The starting design is a 63-residue minibinder whose two helices rest against uridine kinase from Syntrophus, mainly on a hydrophobic helix near the end of the target chain.

Target sequence: MTEEIQDLGTFDGMEGMERLRREAEDLLLRSPKIVIAVAGLPGSGKTVFVKDFARFGFGRLGKRDLVVIDDNTLYSTPFWRLTWKKLTLRKGSWRDFLASRNCRAVIFSNWVPSRFLDSADILVNLAVPEPRRLSRLRKREKGHPEKFDIQQKKTTLPVEPPFSVGRSMTIINDTRFSLLWCLFWMLRRGLSL

Starting binder: MSEEEKRRKEEEFMRIWKEFMKEMDKLFDRLEEAEDDEEEMEVLEEMDELIERLLAKVEKLKR

Folding the sequences together gives this model.
């Protein structure tokens, strides 16, 4: 039978994070591990967004329940600091690598996740108004106009099939709401709320 | 923890959180308005201090 992709729609920051938490918790009732792919154009804020999860956790899941990968870089959060390791794996090897991780959720961030994954339980598309995207890119690539020019021209997300997605949603990533959301949940976990 | 204690902790946590959010919203506005790196770093430092105060208040609530 053909899997149906459930498009959940477009959400503002905090509302999107809460919807994402509810969807993830629902899936975790039936699965020991889920994969959340995070996509978005250059300048959409993917890296900051997923680093907040690596540092502070995600909803009811602490940071030890997560594996966070951003642009093929695995983040590790042992007691002393955030460290990282760059991985070069083929598409099939990514599946095996992620399956072998001892975690409840994998957060896989890449502007084209389908280059590396053939499936995800949830796809989050980070969107940002174009003027904000360009402003972020200009700050990031200050002193490197060639890099800015290359990155600003990337205005559509490539799709490299096969890529099967269970649920998808778009979150407008125009403020640092991920920091606030992650702090809120981390503190609730610490209070056993 | 009793259900009454849990309810009391949740109510006090939400009071602390709401105060924090009001102050953080002001800092986000100032960050967006910052014109140079010095202003930006000043706001970021104030954000860090606000977060530290939040953590201290919540830590007291654990006890």
């Amino acid at each position: 039978m053909t899997e149906e992709i459930q498009d959940l729609g477009t959400f503002d920051g905090m509302e999107g994070m809460e919807r994402l938490r509810r969807e993830a918790e629902d899936l975790l009732l039936r699965s020991p591990k889920i994969v959340i792919a995070v996509a978005g154009l250059p300048g959409s804020g993917k890296t900051v967004f997923v680093k907040d999860f690596a540092r502070f956790g995600f909803g009811r899941l602490g940071k030890r329940d997560l594996v966070v990968i951003d642009d093929n870089t695995l983040y590790s959060t042992p007691f002393w600091r955030l460290t990282w390791k760059k991985l070069t794996l083929r598409k099939g090897s990514w599946r095996d690598f992620l399956a072998s991780r001892n975690c409840r959720a994998v957060i896989f961030s890449n502007w084209v996740p389908s280059r590396f994954l053939d499936s995800a339980d949830i796809l989050v598309n980070l969107a940002v108004p174009e003027p904000r995207r360009l402003s972020r890119l200009r700050k990031r690539e200050k002193g490197h106009p060639e890099k800015f020019d290359i990155q600003q021209k990337k205005t559509t997300l490539p799709v490299e099939p096969p890529f099967s997605v269970g649920r998808s949603m778009t979150i407008i990533n125009d403020t640092r709401f991920s920091l606030l959301w992650c702090l809120f949940w981390m503190l609730r976990r610490g209070l056993s709320l | 923890m009793s259900e009454e204690e849990k309810r009391r902790k949740e109510e006090e946590f939400m009071r602390i959180w709401k105060e924090f959010m009001k102050e953080m919203d002001k800092l986000f506005d100032r960050l967006e308005e910052a014109e140079d790196d010095e202003e930006e770093m000043e706001v970021l430092e104030e954000m860090d201090e606000l977060i530290e105060r939040l953590l201290a208040k919540v830590e007291k609530l654990k006890r």

Every structure and binding outcome here is computed, and none has been measured.

The binder's first helix supplies most of the contacts. Its F13 nestles among the target's F184, L187, R188 and L191, its M14 touches F184, and its W17 spans L180, L183 and F184. Further along, binder residues F20, M21, M24 and F28 gather around the target's L180. Salt bridges flank this strip, from binder E10 to target R188 and from binder E32 to target R132. The second helix lays I51, L54, V58, L61 and K62 along the target from L183 to L191.

Each trial mutates the reference, meaning the best design so far, which is initially the starting design. Mutations are always in the binder, and residues numbered above 63 always belong to the target.

## Trial 1: K9Y+F13Y

Carrying K9Y+F13Y, the binder is predicted to be severely impaired in binding relative to the reference. K9 only grazes the target's L193, whereas F13 sits among four target side chains. The variant cannot be placed reliably, so its contacts are unknown. One plausible cause is that the largely nonpolar site around position 13 accommodates a tyrosine hydroxyl poorly.

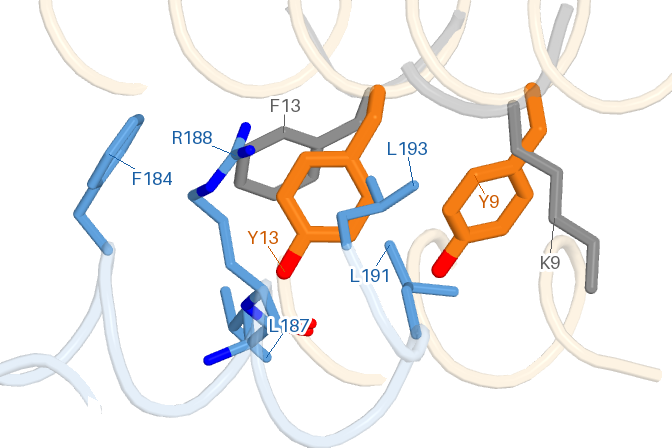
F13Y and K9Y, laid onto the reference pose, with old side chains in gray, new ones in orange and target residues F184, L187, R188, L191 and L193 in blue. The close-ups each come from a single predicted structure, whose polar contacts are dashed; some don't hold up in repeat predictions, and the text doesn't count them.

## Trial 2: K6Y+F28A

With K6Y+F28A, the binder is expected to bind far worse than the reference. Y6 lies against the target's L193, as the lysine does. F28 reaches R176 and L180, but alanine keeps no lasting contact with the target. That lost packing is the likelier cause, though the two mutations are not tested separately.

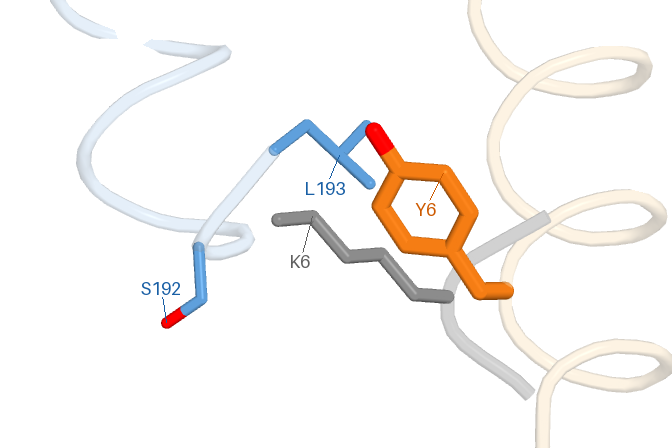
K6Y beside the target's S192 and L193.

## Trial 3: M14F+E32K

M14F+E32K makes the binder's predicted binding worse. F14 fails to hold the methionine's contact with target F184, and K32 gives up the salt bridge to R132, replacing a complementary charge with a like one. New contacts from W17 to L187 and from I51 to L179 apparently do not compensate.

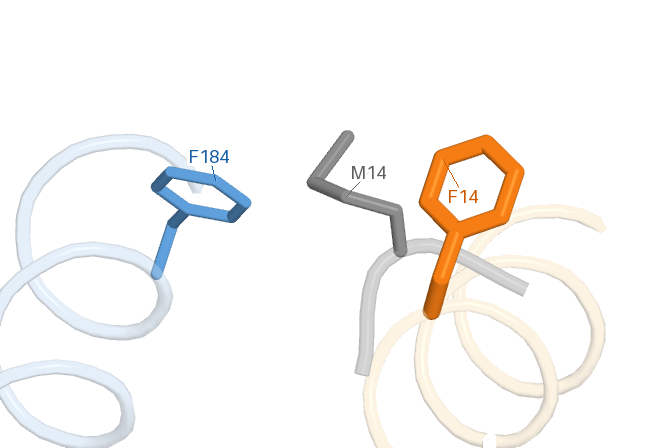
M14F with the target's F184.

## Trial 4: F28M+L54Q

Modelled binding after F28M+L54Q is reduced. M28 still meets the target's R176 and L180, but Q54 only brushes L187, which the leucine covers. Elsewhere, F20 shifts from L180 to L183, and K62 leaves L191. A polar amide is probably a poor partner for the target's leucine, although M28 may share the blame.

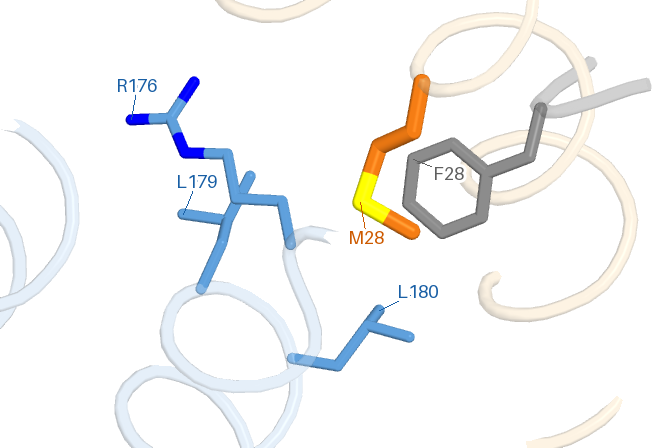
F28M near the target's R176, L179 and L180.

## Trial 5: M14R+L54F

The M14R+L54F variant is predicted to bind far worse. In the reference, M14 and L54 touch the target's F184 and L187, respectively. No dependable arrangement emerges for the variant, so contacts cannot explain the result. A charge beside F184 or a bulky ring beside L187 could each unsettle the fit.

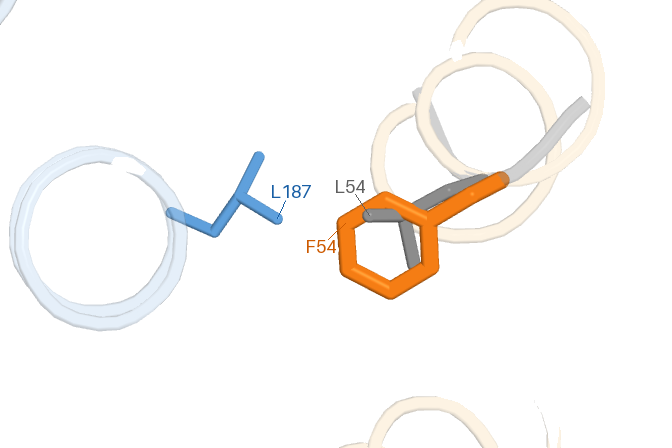
L54F, superimposed on the reference pose, next to the target's L187.

## Trial 6: F13R+M14D

Carrying F13R+M14D, the binder is greatly weakened in computed binding compared with the reference. Two adjacent hydrophobic residues, both touching the target's F184, become charged, and the binder's position becomes uncertain. Burying a charge means stripping away its water, a cost that this mostly nonpolar patch is unlikely to repay.

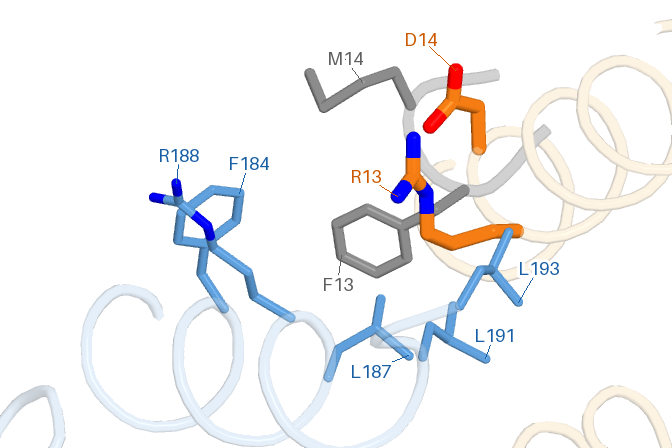
F13R and M14D with the target's F184, L187, R188, L191 and L193.

## Trial 7: F13W+M24R

With F13W+M24R, the binder is predicted to bind much worse than the reference. W13 keeps three of the phenylalanine's partners and trades R188 for L193, while R24 still leans on L180. K9 and L55 gain contacts, but F28 loses R176 and L180, and I51 loses L183. The larger ring may tilt the binder, or the arginine's charge may sit badly beside L180.

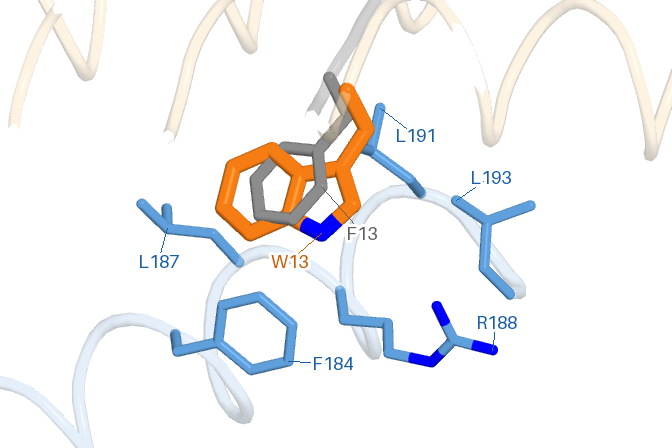
F13W among the target's F184, L187, R188, L191 and L193.

## Trial 8: F13I+L61W

F13I+L61W makes the expected binding far worse. I13 retains L187 and L191 but no longer reaches F184 or R188, while W61 stays on L191. The surrounding contacts rearrange: K6 leaves L193, V58 leaves L191, F20 moves from L180 to L183, W17 gains L187, and I51 meets the target's F56. Isoleucine seems unable to cover the same surface as a flat ring, though the bulk of W61 may also contribute.

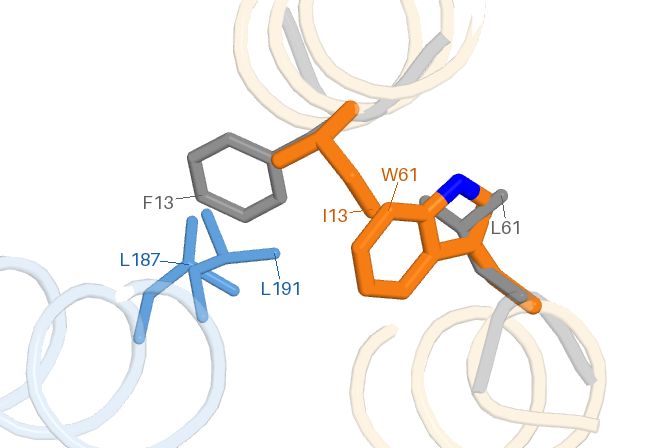
F13I and L61W by the target's L187 and L191, with the old binder laid onto the new pose.

## Trial 9: F20I+M24Q

Predicted binding after F20I+M24Q is reduced. Both original residues help enclose the target's L180. I20 makes no consistent contact, and Q24 keeps its contact with a more polar side chain. Together they probably leave that leucine with less hydrophobic cover.

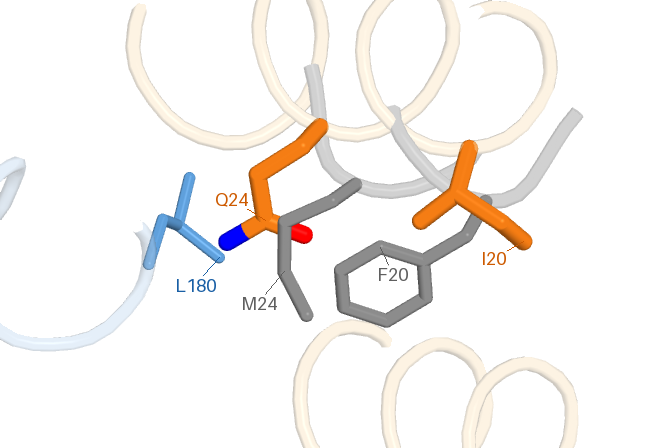
M24Q and F20I around the target's L180.

## Trial 10: M1L+F13Y

The M1L+F13Y variant is expected to bind far worse. M1 has only a glancing contact with the target's L191 and S192, which L1 does not maintain. Y13 keeps all four partners, adds L193 and forms a hydrogen bond to the backbone of F184, while L55 gains L187. These contacts do not explain the loss. Since F13Y also appears in trial 1, its hydroxyl may cost more to bury than the hydrogen bond returns.

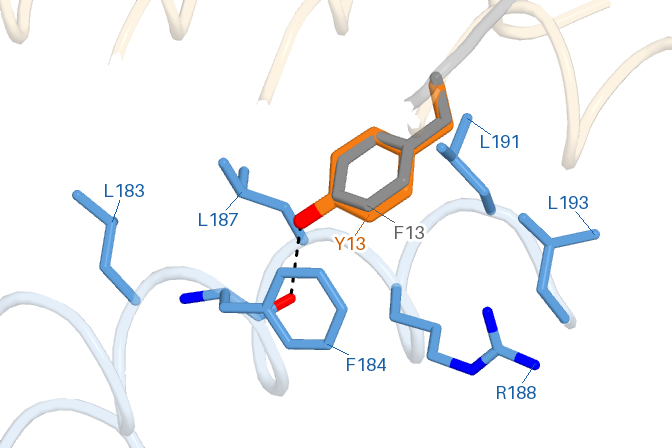
F13Y amid the target's L183, F184, L187, R188, L191 and L193.

## Trial 11: M1R+I51V

Carrying M1R+I51V, the binder is impaired in predicted binding relative to the reference. R1 has no stable contact, and V51 still touches the target's L183. K9 even gains L191, and F13 gains L193, so the contacts offer no clear cause. Valine is one carbon smaller than isoleucine and may simply fit less snugly.

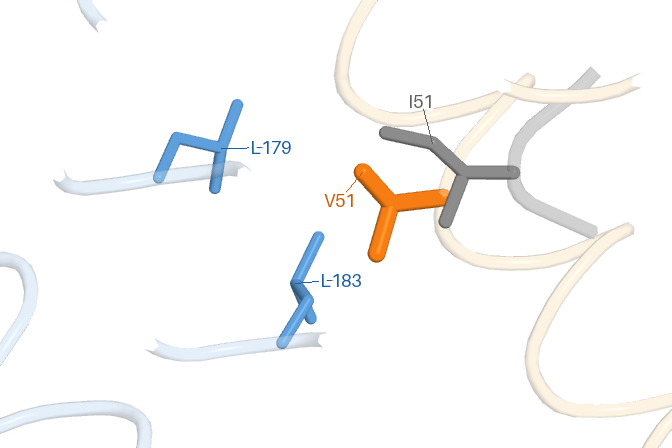
I51V beside the target's L179 and L183.

## Trial 12: M14F+E32W

With M14F+E32W, the binder is computed to bind far worse than the reference. This time F14 does touch the target's F184, and W32 lies against R132 in place of the salt bridge. Trial 3 shares M14F and loses less, so in that background tryptophan suits position 32 even less than lysine. A large neutral ring may be awkward at this charged edge of the site.

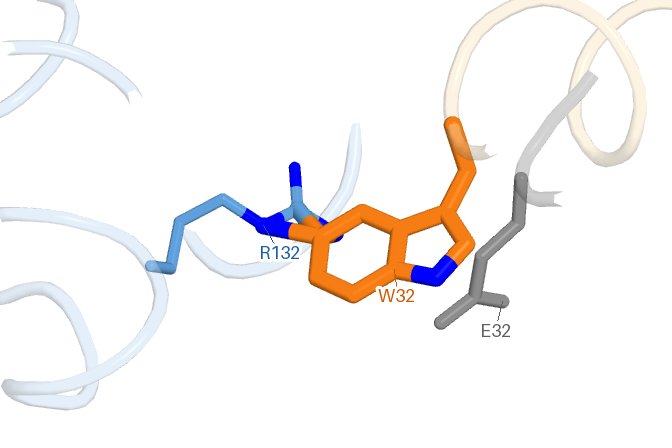
E32W next to the target's R132.

## Trial 13: F13R+I51V

F13R+I51V makes the modelled binding much worse. The reference uses F13 against the patch from F184 to L191 and I51 against L183, but the variant has no trustworthy placement to compare. I51V accompanies a milder loss in trial 11, and F13R a similarly severe one in trial 6, which points to the arginine as the main problem.

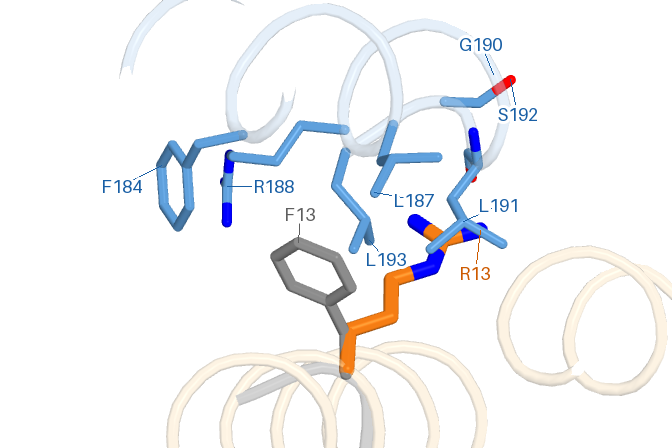
F13R, overlaid on the reference pose, with target residues including F184, L187, R188 and L191.

## Trial 14: D29Y+L54T

Computed binding after D29Y+L54T is reduced. Neither aspartate nor tyrosine at position 29 holds a contact here. T54 loses the target's L187 and K62 loses L191, although F13 gains L193 and W17 gains L187. As in trial 4, a polar replacement for L54 appears to loosen the second helix's hold.

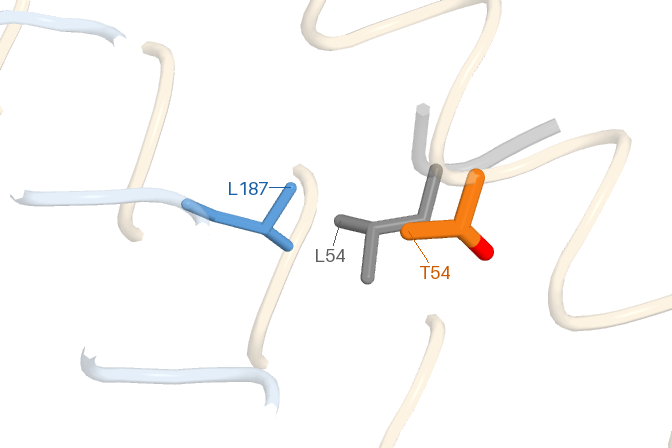
L54T with the target's L187.

## Trial 15: K9V+F28L

The K9V+F28L variant is predicted to bind better. Where K9 only skims the target's L193, V9 settles against both L191 and L193, pairing a small hydrophobic side chain with two leucines. L28 keeps R176 but lacks the phenylalanine's contact with L180. W17 also gains L187, and E32 gains a backbone hydrogen bond with K139.

Valine plausibly extends the hydrophobic strip, while leucine retains reach that alanine lacks in trial 2, but neither can be credited alone. Both mutations carry forward, and this variant replaces the starting design as the reference.

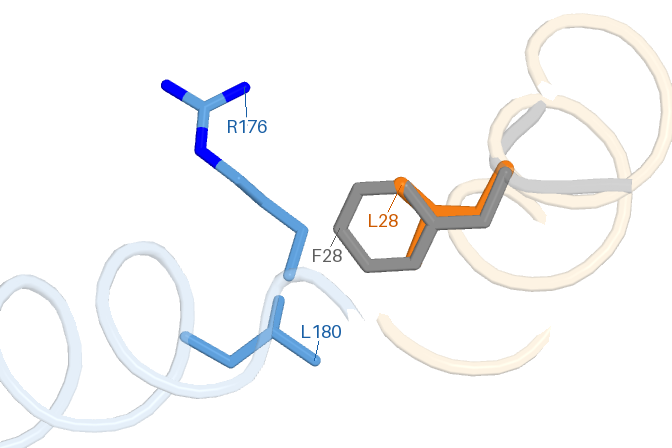
F28L near the target's R176 and L180, with the old binder superimposed on the new pose.

## Trial 16: D25I+D29Y

Carrying D25I+D29Y, the binder is improved in predicted binding relative to the reference. Neither aspartate engages the target consistently. I25 now rests on L180, and Y29 lies against D174 and T175 and forms a hydrogen bond to D174. L28 adds packing and a backbone hydrogen bond with T175, and F13 gains L193. The improvement comes despite losing W17's contact with L187 and E32's salt bridge to R132.

Two idle acidic side chains thus give way to residues that enlarge the interface. Y29 finds no partner in trial 14, so its usefulness may depend on neighbors such as I25 and L28. This variant becomes the reference.

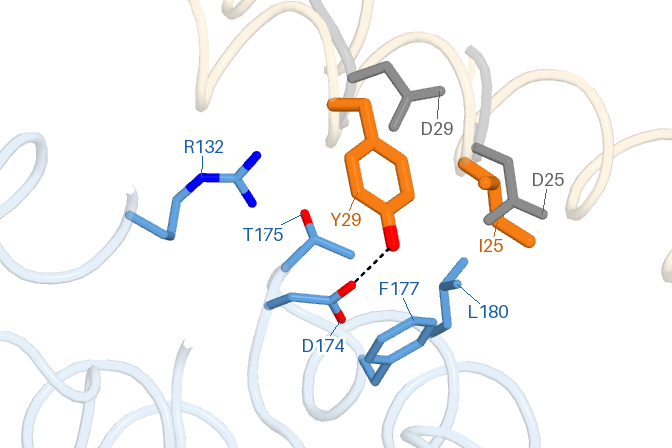
D29Y and D25I with the target's R132, D174, T175, F177 and L180, the old binder being laid onto the new pose.

## Trial 17: E3P+L61I

With E3P+L61I, the binder is expected to bind about as well as the reference. Position 3 has no regular contact before or after, and I61 touches the target's L191 just as leucine does. The swap preserves size and hydrophobicity, which probably explains why it is tolerated. Neither mutation is kept.

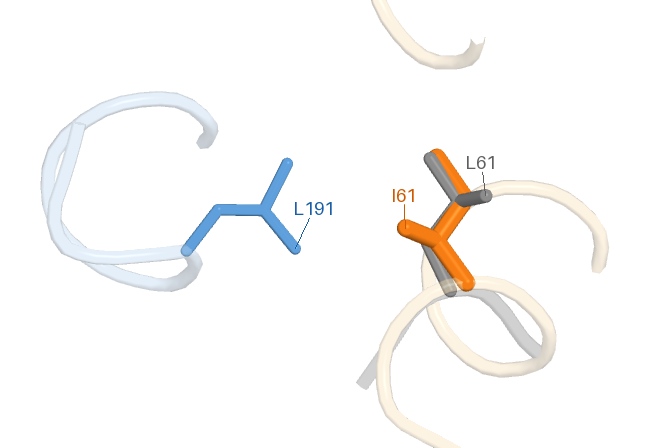
L61I beside the target's L191.

## The best design and what the target wants

The best design is that of trial 16, carrying K9V+D25I+F28L+D29Y. It is predicted to bind far better than the starting design, and its interface is modelled with confidence.

Final binder: MSEEEKRRVEEEFMRIWKEFMKEMIKLLYRLEEAEDDEEEMEVLEEMDELIERLLAKVEKLKR

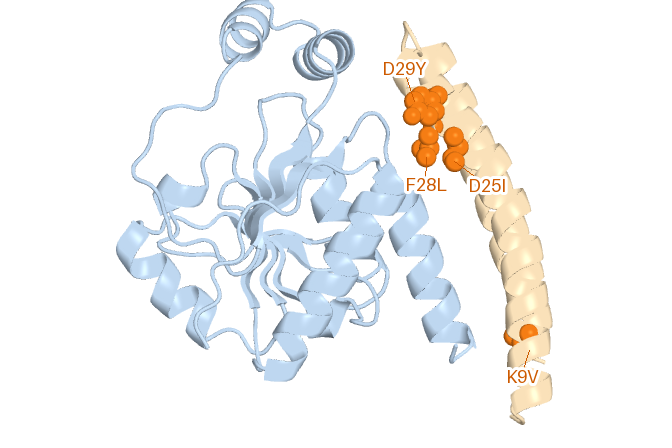
The whole final complex, with the target in pale blue, the binder in pale orange and the side chains changed by K9V+D25I+F28L+D29Y as orange spheres.

The predictions favor a continuous hydrophobic face along the target from L180 to L193. Binder position 13 appears to need phenylalanine: every variant with tyrosine, tryptophan, isoleucine or arginine there fares far worse, although each also carries a second mutation. M14, W17, F20 and M24 continue that face, with I51, L54, V58 and L61 supporting it from the second helix. All tested replacements at positions 14, 20, 24, 51 and 54 accompany weaker predicted binding, whereas position 61 accepts isoleucine.

The favored additions lie at either end of this core. At one end, a small hydrophobic residue at position 9 meets the target's L191 and L193. At the other, aliphatic residues at 25 and 28 and a tyrosine at 29 cover L180 and the loop from D174 to R176. Beyond them the target is positively charged, and the final binder pairs E32 with R136 and D37 with K142, suggesting that acidic side chains suit this edge.

The predictions argue against putting charged or polar groups in the core, resizing the ring at position 13, trimming position 28 to alanine, or replacing the acid at 32 with a basic or bulky residue. They favor keeping the core intact and extending it with side chains that match the neighboring target surface.